# Side-chain swaps in a minibinder for a Bacillales NAD(P)-binding protein

The target was an NAD(P)-binding domain-containing protein from Bacillales, possibly one domain of a longer chain. Its site centered on a helical stretch rich in methionine, leucine and valine, bordered by basic side chains and by loops with exposed backbone.

Target sequence: MKITVFGAGGGTGKEFVRQAAEQGHEIKALVRTPSKFPFQQTPNVTMIVGDALQFSAVMEAVSGSDAVVSCLGADGLGKTTVLSEMTGHIIRAMQQNGVKRLGYVASAGIHREIPGLRGKMAAMVLRNVLNDHLRAAELMKESDLEWTIARPMRLMDEPLTGTYRTSMDSVPKDGQKISRADVAHFILSSIDNGTHIRESAGLAY

Starting binder, 82 residues: GFSKEGRARALSKFKRDSGLPEKDFQRFLEVFQKMLNIVANPDGTEEDFFELQEIALAINPEKRAEIVRFLRNYALSFAGVQ

Here is the predicted structure of the unmutated complex.
């Protein structure tokens, strides 16, 4: 398939590009910082330098693709709408190009679904970025797109295992963490198999 | 989830890595404890927590990024004893 990846320079984004390219997909990766992107010499990966806040860059990236994946994130604790703004551009570009399949990496906690003190701590500290991911999810739900949302617990830099739990209503019981490689595996396998269409999955080991 | 030893290690690492002056680190500890008390209180609200978080982030403008990183990482890793 031809897959456009946003947030491709981030940890989960790089794992998605690596796994999808190894499967023989054609990848268009939008990156802001090309010096950090390790796939510039990979034949089936095309790098586009740009900013997902610019609709024209998003339109160029989505054009001619079969599916879109967003691994975009935000690192601050302040008020932000950057994730929902970029997602709005992505949805619009997909609609204008007739592209329907969207994989989106959000975060556990966007629905305040993490139980206990752990959930309260996450909700309180990460309030603004979780609210922005929730706004992005709301935009996707209002669209006709075939979206899949991953809501991972704490992300780790550990190898791909292919073995993890999912929960559609909450997060996996007693789940605490998952590797970026396995989050990428979840999105890629969902696209490959046509599964989890219009579903939101909490992910953890 | 929350071990006193794990919290102490995280705070010691933060003190070393942030470069916060001692006065500012002590102010951070006071505010951070109030933030944790809100989390532990069944009646604690996100709004009360956010007000304290803004105070914590304003303690030292030059070290705002270090404070942000600590709070974010603490919330993400807080889920368990390491």
């Amino acid at each position: 398939m031809k897959i456009t990846v946003f947030g491709a320079g981030g940890g989960t984004g790089k794992e998605f590009v690596r796994q999808a390219a190894e499967q023989g997909h054609e990848i268009k990766a939008l990156v802001r910082t090309p010096s950090k992107f390790p796939f510039q010499q990979t034949p089936n990966v095309t790098m586009i330098v740009g900013d997902a806040l610019q609709f024209s860059a998003v339109m160029e990236a989505v054009s001619g693709s079969d599916a879109v994946v967003s691994c975009l994130g935000a690192d601050g604790l302040g008020k932000t709408t950057v994730l929902s703004e970029m997602t709005g551009h992505i949805i619009r570009a997909m609609q204008q190009n007739g592209v329907k399949r969207l994989g989106y990496v959000a975060s556990a906690g966007i629905h305040r679904e993490i139980p206990g003190l752990r959930g309260k701590m996450a909700a309180m500290v990460l309030r603004n970025v979780l609210n922005d991911h929730l706004r992005a999810a709301e935009l996707m739900k209002e669209s006709d797109l075939e979206w899949t949302i991953a809501r991972p617990m704490r992300l780790m830099d550990e190898p791909l295992t292919g073995t993890y739990r999912t929960s559609m209503d909450s997060v996996p019981k007693d789940g605490q963490k998952i590797s970026r490689a396995d989050v990428a595996h979840f999105i890629l396998s969902s696209i490959d198999n046509g599964t989890h269409i219009r579903e939101s999955a909490g992910l953890a080991y | 989830g929350f071990s006193k030893e794990g919290r102490a290690r995280a705070l010691s690492k933060f003190k070393r890595d942030s470069g916060l002056p001692e006065k500012d680190f002590q102010r951070f500890l006071e505010v951070f404890q109030k933030m944790l008390n809100i989390v532990a209180n069944p009646d604690g609200t996100e709004e009360d927590f956010f007000e304290l978080q803004e105070i914590a982030l304003a303690i030292n403008p030059e070290k705002r990024a270090e404070i942000v990183r600590f709070l974010r990482n603490y919330a993400l890793s807080f889920a368990g004893v390491q």

All structures and effects described here came from computation, and none from experiment. Each step modified the working design, meaning the best variant so far. Target residues are labeled as such, and all others belong to the binder.

## Step 1. Phe50→His and Leu71→Lys

Phe50 in helix 3 grazed target Arg127 and Asn128, while Leu71 in helix 4 rested against target Leu77. The variant came out far behind in the prediction. It had no reliable bound pose, possibly because lysine brought a charge into a contact between two leucines, although the histidine may also have contributed.

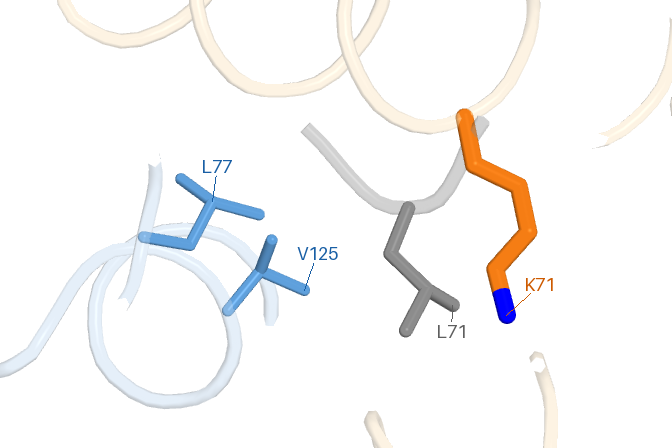
Leu71→Lys beside target Leu77 and Val125, with the old side chain gray, the new one orange and target residues blue. The close-ups each come from a single predicted structure, whose polar contacts are dashed; a bond that most other predictions lack is treated as absent in the text.

## Step 2. Gly44→Pro and Phe78→Leu

Loop residue Gly44 lay at the edge of target Lys120 and Met124, and Phe78 in helix 4 covered target Leu117, Arg118 and Met121. The predicted effect was strongly negative, and the binder could not be placed with confidence. Proline may have strained the loop, or leucine may have covered too little of the patch.

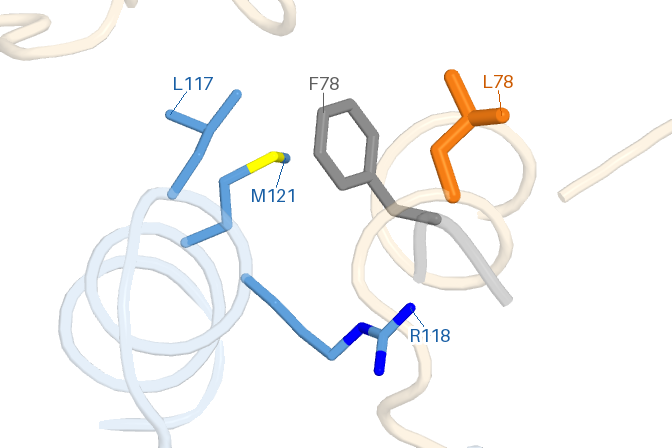
Phe78→Leu with target Leu117, Arg118 and Met121.

## Step 3. Glu46→Arg and Phe49→Tyr

In helix 3, Glu46 formed a salt bridge with target Arg112 and touched target Met124, while Phe49 lay against target Met124 and Val125. This variant was predicted to bind far worse, and its pose was uncertain. Arginine would replace an attraction with a repulsion, and tyrosine would bring a hydroxyl to a nonpolar surface, so either could have been responsible.

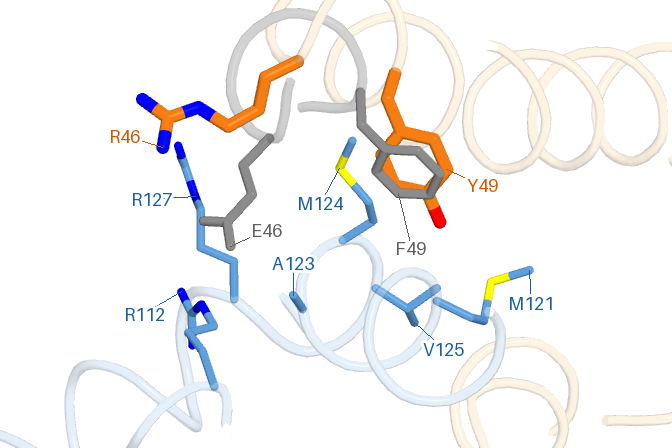
Glu46→Arg and Phe49→Tyr near target Arg112, Met124 and Val125.

## Step 4. Pro42→Trp and Phe50→Glu

Pro42, in a loop, had only marginal contact with target Lys120, as did Phe50 with target Arg127 and Asn128. Predicted binding was essentially unchanged, and the swaps were not kept. Trp42 leaned on target Lys120 and Glu50 on target Arg127, while Arg72 gained hydrogen bonds to the target backbone. The loss of hydrogen bonds from Val39 and Asn41 to target Lys120 may have offset these gains.

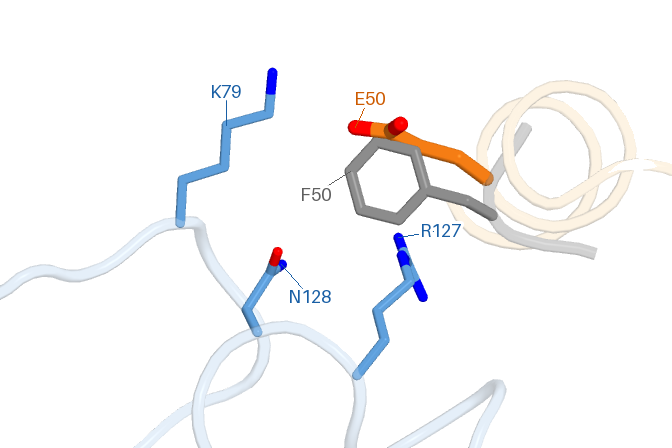
Phe50→Glu with target Lys79, Arg127 and Asn128.

## Step 5. Arg72→Asn and Ala75→Ile

Along helix 4, Arg72 contacted target Asp75 and Leu126, and Ala75 sat against target Val125. The pair was expected to reduce affinity sharply. No trustworthy pose emerged, but asparagine plausibly lacked arginine's reach, and isoleucine may have been too bulky where the helix approached the target.

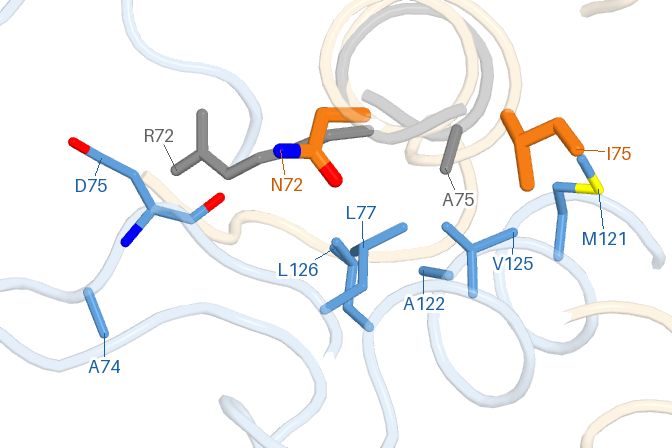
Arg72→Asn and Ala75→Ile, overlaid on the earlier design's pose, near target Asp75, Val125 and Leu126.

## Step 6. Asn41→Asp and Glu51→Lys

The backbone of loop residue Asn41 hydrogen-bonded to target Lys120, whereas Glu51 in helix 3 had no consistent target partner. The variant came out ahead in the prediction and became the working design. Asp41 kept the backbone bond, Phe49 reached target Met121, and Arg72 hydrogen-bonded to the backbone of target Ala74 and Gly76. A negative charge near target Lys120 may have helped, though an indirect effect of Lys51 could not be excluded.

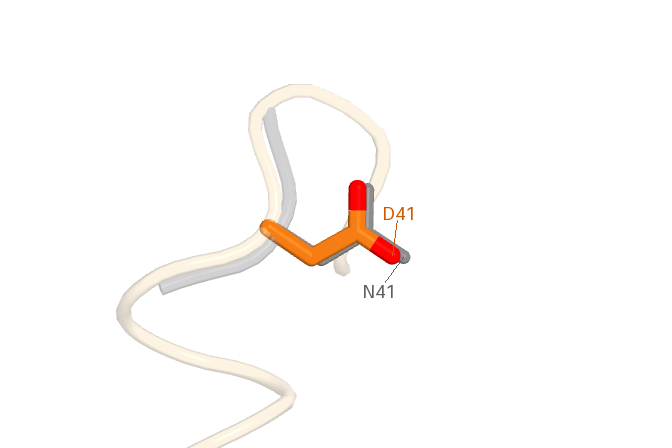
Asn41→Asp, with no target residue near enough to be drawn.

## Step 7. Val68→Phe and Leu76→Phe

In helix 4, Val68 met target Gly76 and Leu77, and Leu76 met target Leu126. The predicted effect was large and negative. Phe76 contacted target Leu77 and Leu126, but Phe68 only skimmed the target loop. Although contacts formed near the binder's C-terminus, Glu46 lost its salt bridge, and Leu36 and Ile38 left the target methionines. The added bulk probably shifted the binder.

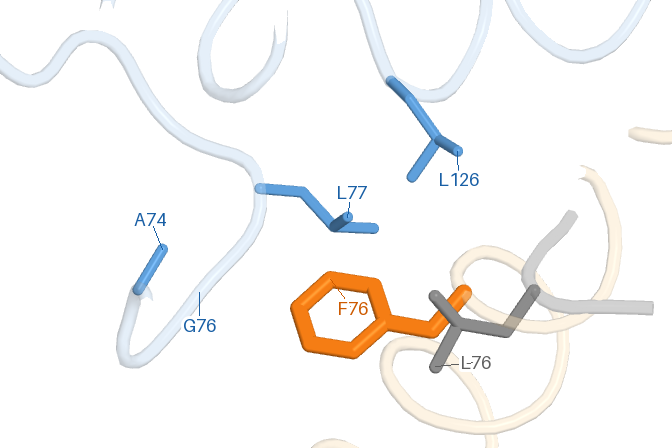
Leu76→Phe with target Ala74, Gly76, Leu77 and Leu126.

## Step 8. Leu71→Val and Leu76→Ile

These leucines touched target Leu77 and Leu126, respectively. With both replaced, the binder was predicted to bind worse. Val71 retained target Leu77 and added target Val125, but Ile76 made only glancing contacts, and Arg72 parted from target Asp75. Both new residues branch at the β-carbon, which may have suited helix 4 less well than leucine.

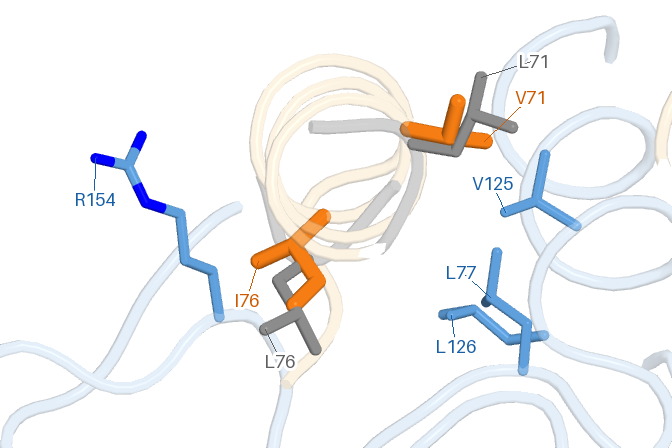
Leu71→Val and Leu76→Ile among target Leu77, Val125, Leu126 and Arg154.

## Step 9. Ile38→Val and Phe49→Asn

Ile38 in helix 2 touched target Met124, and Phe49 spanned target Met121, Met124 and Val125. The prediction put this variant far behind. Val38 preserved its contact, whereas Asn49 reached only target Met124, so the loss of the aromatic ring seemed the likelier cause.

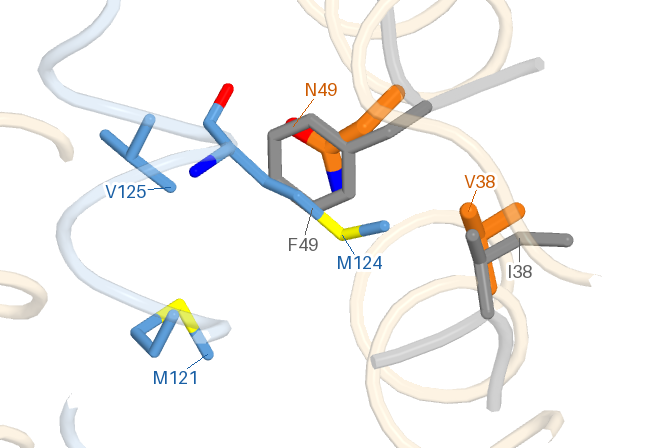
Phe49→Asn and Ile38→Val facing target Met121, Met124 and Val125.

## Step 10. Phe32→Met and Arg72→Asp

Phe32 in helix 2 brushed target Met121. Arg72 bonded to the backbone of target Ala74 and Gly76 and lay along target Asp75 and Leu77. A large reduction in affinity was expected. Met32 had no lasting contact, Asp72 kept only target Leu77, and Val68 and Leu71 lost their hold on that loop. Aspartate cannot donate arginine's hydrogen bonds and may also have been repelled by target Asp75.

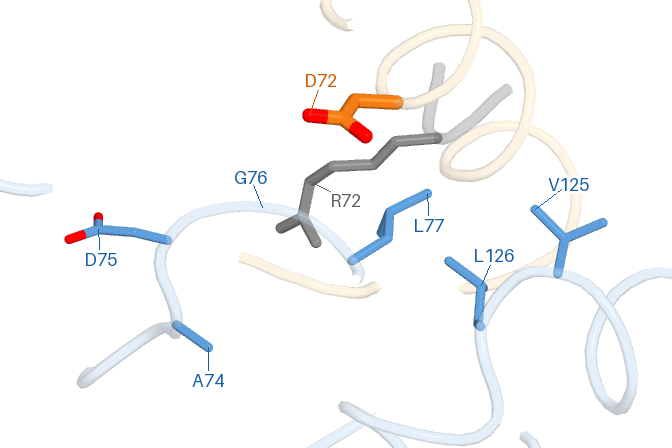
Arg72→Asp beside target Ala74, Asp75, Gly76 and Leu77.

## Step 11. Phe49→Leu and Val81→Tyr

Phe49 covered target Met121, Met124 and Val125. In the C-terminal tail, Val81 touched target Val129 and bonded through its backbone to target Ser107. The variant was predicted to bind much worse and yielded no dependable pose. Leucine may have underfilled the ring's space, or tyrosine may have crowded the tail.

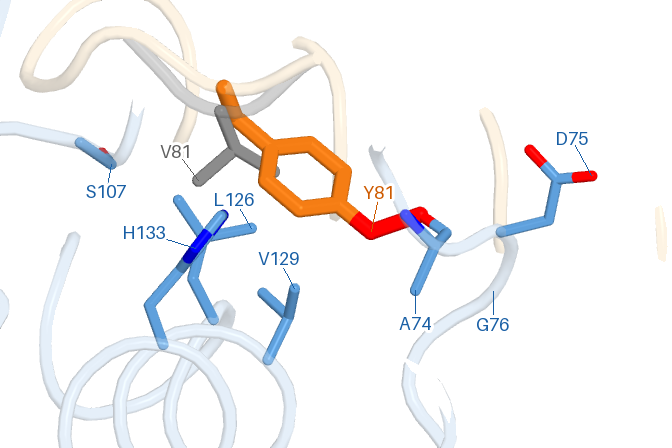
Val81→Tyr near target Ser107, Leu126, Val129 and His133.

## Step 12. Gln53→Met and Leu76→Ala

Gln53 in helix 3 lightly contacted target Leu77, Met124 and Val125, while Leu76 rested on target Leu126. The predicted effect was positive, and both swaps were carried forward. Met53 settled against target Val125, plausibly a better match for that nonpolar surface. Ala76 made little contact, but the tail rearranged: Val81 moved from target Val129 to target Leu126, and Gln82 bonded to the backbone of target Cys71. The smaller residue may have made room for this.

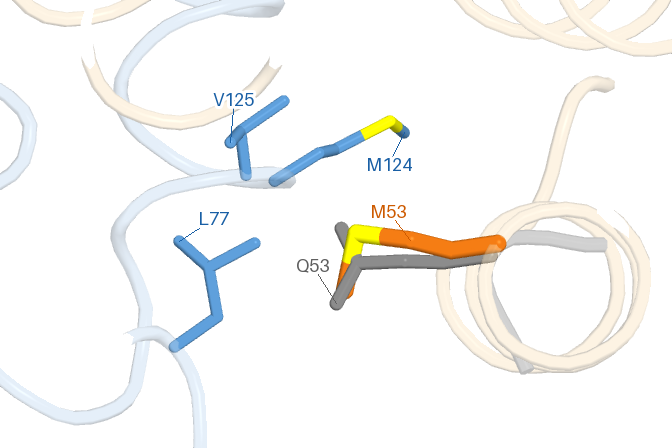
Gln53→Met with target Leu77, Met124 and Val125.

## Step 13. Leu36→Val and Ala76→Ser

Leu36 in helix 2 lay against target Met121, and Ala76 just reached target Leu126 and Arg154. These swaps were expected to enhance affinity, and both entered the working design. Val36 had less contact with target Met121, and Ser76 remained as peripheral as alanine, so the contacts did not explain the gain.

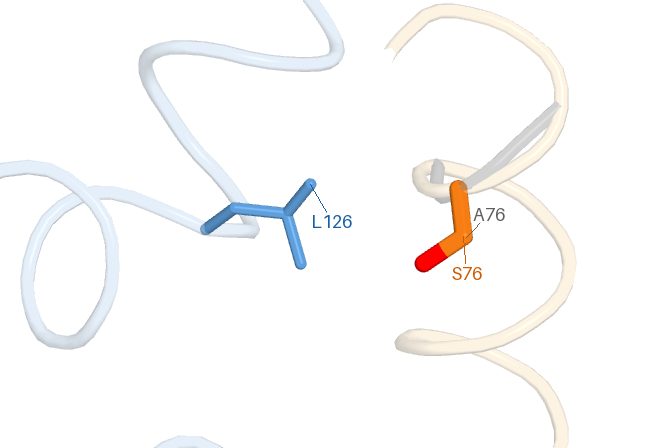
Ala76→Ser beside target Leu126.

## Step 14. Val39→Leu and Ser76→Val

Val39 in helix 2 nestled among target Leu117, Lys120 and Met121, with its backbone bonded to the lysine. Ser76 grazed target Leu126 and Arg154. The variant came out about level in the prediction and was not adopted. Val76 engaged target Leu126, and Ala40 took over target Leu117 from position 39. However, Asp41 lost its hydrogen bond and the target loop lost some contact, so gains and losses apparently canceled.

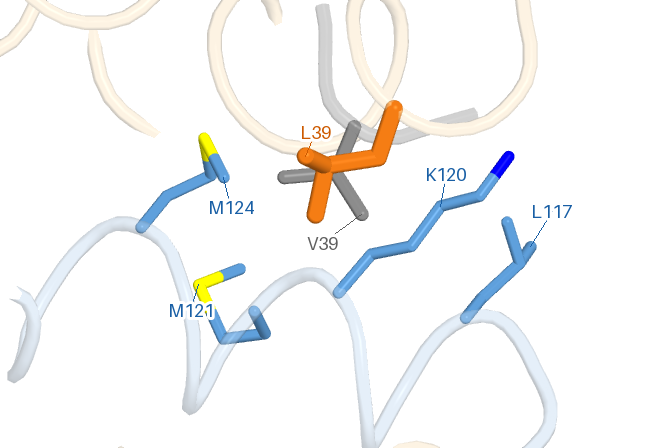
Val39→Leu among target Leu117, Lys120, Met121 and Met124.

## Step 15. Phe49→Asn and Phe50→His

Phe49 still spanned target Met121, Met124 and Val125, and Phe50 now pressed against target Met124 and Arg127. Replacing both had a negative predicted effect. Asn49 again retained only target Met124, and His50 scarcely reached target Arg127 and Asn128. The polar pair probably left the hydrophobic patch poorly covered.

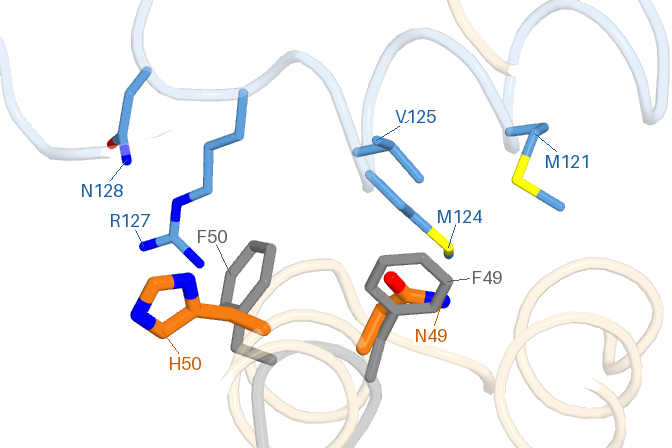
Phe49→Asn and Phe50→His with target Met121, Met124, Val125 and Arg127.

## Step 16. Phe50→Val and Ala75→Val

Phe50 contacted target Met124 and Arg127, while Ala75 fitted against target Val125 and Leu126. This variant fell behind in the prediction. Val50 kept only the arginine. Val75 added target Met121 and Ala122, but Phe78 lost that methionine, suggesting that the extra bulk displaced a useful neighbor.

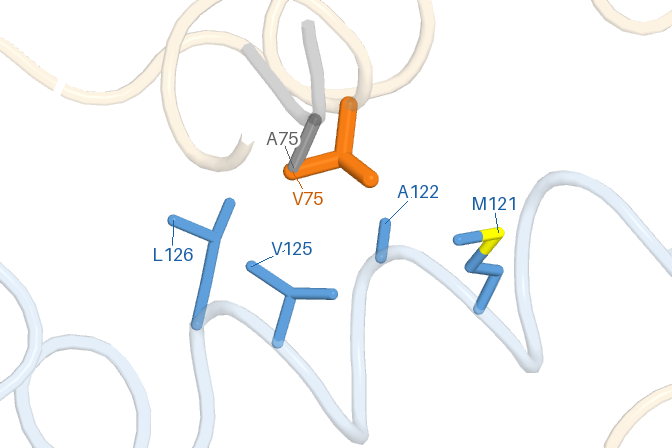
Ala75→Val against target Met121, Ala122, Val125 and Leu126.

## Step 17. Val39→Gln and Gln82→Val

Val39 touched target Leu117, Lys120 and Met121, and the terminal Gln82 hydrogen-bonded to target Thr12 while resting on target Gly73. The swaps were expected to reduce affinity greatly. Val82 lost the threonine bond. Gln39 bonded to the backbone of target Met121 but gave up target Leu117, and neither it nor Asp41 remained hydrogen-bonded to target Lys120. Disruption at either position could have accounted for the result.

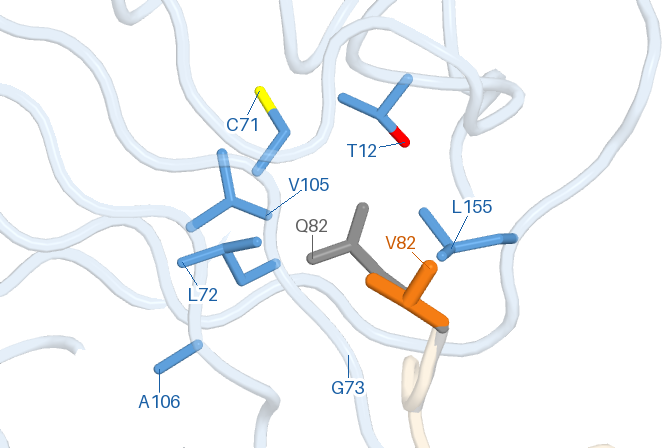
Gln82→Val near target Thr12, Cys71 and Gly73.

## The resulting design

The best design came from step 13 and finished far ahead of the start in the prediction. It carried Leu36→Val, Asn41→Asp, Glu51→Lys, Gln53→Met and Leu76→Ser.

Final sequence: GFSKEGRARALSKFKRDSGLPEKDFQRFLEVFQKMVNIVADPDGTEEDFFKLMEIALAINPEKRAEIVRFLRNYASSFAGVQ

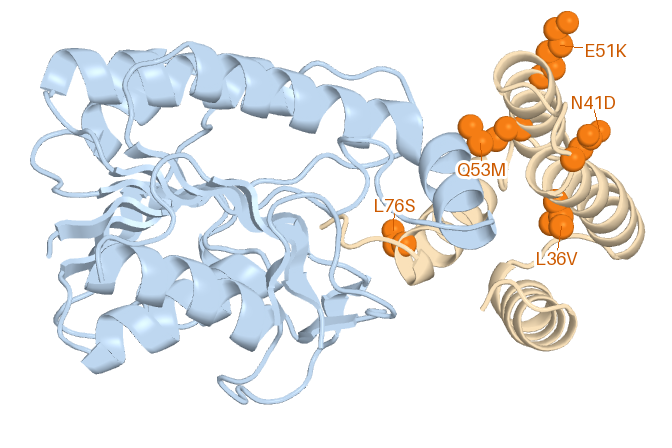
The final complex, with the target pale blue, the binder pale orange and side chains differing from the start as orange spheres.

## What this target wanted from a binder

Because the swaps came in pairs, preferences at single positions remained inferences. The predictions favored hydrophobic cover for target Met121, Met124 and Val125, supplied by Val39, Phe49, Phe50, Met53, Tyr74 and Phe78. Every variant that replaced Phe49 fell behind.

Around this core, they favored acidic Asp41 and Glu46 near target Lys120 and Arg112, Arg72 as a long hydrogen-bond donor to the target loop, and aliphatic Val68 and Leu71 against target Leu77. Small residues at positions 75 and 76 fared best, alongside a tail that bonded to target Ser107 and Thr12.

The predictions argued against bulk at positions 68, 75, 76 and 81, charge reversal at 46 or 72, and polar side chains at the hydrophobic positions 39, 49 and 71.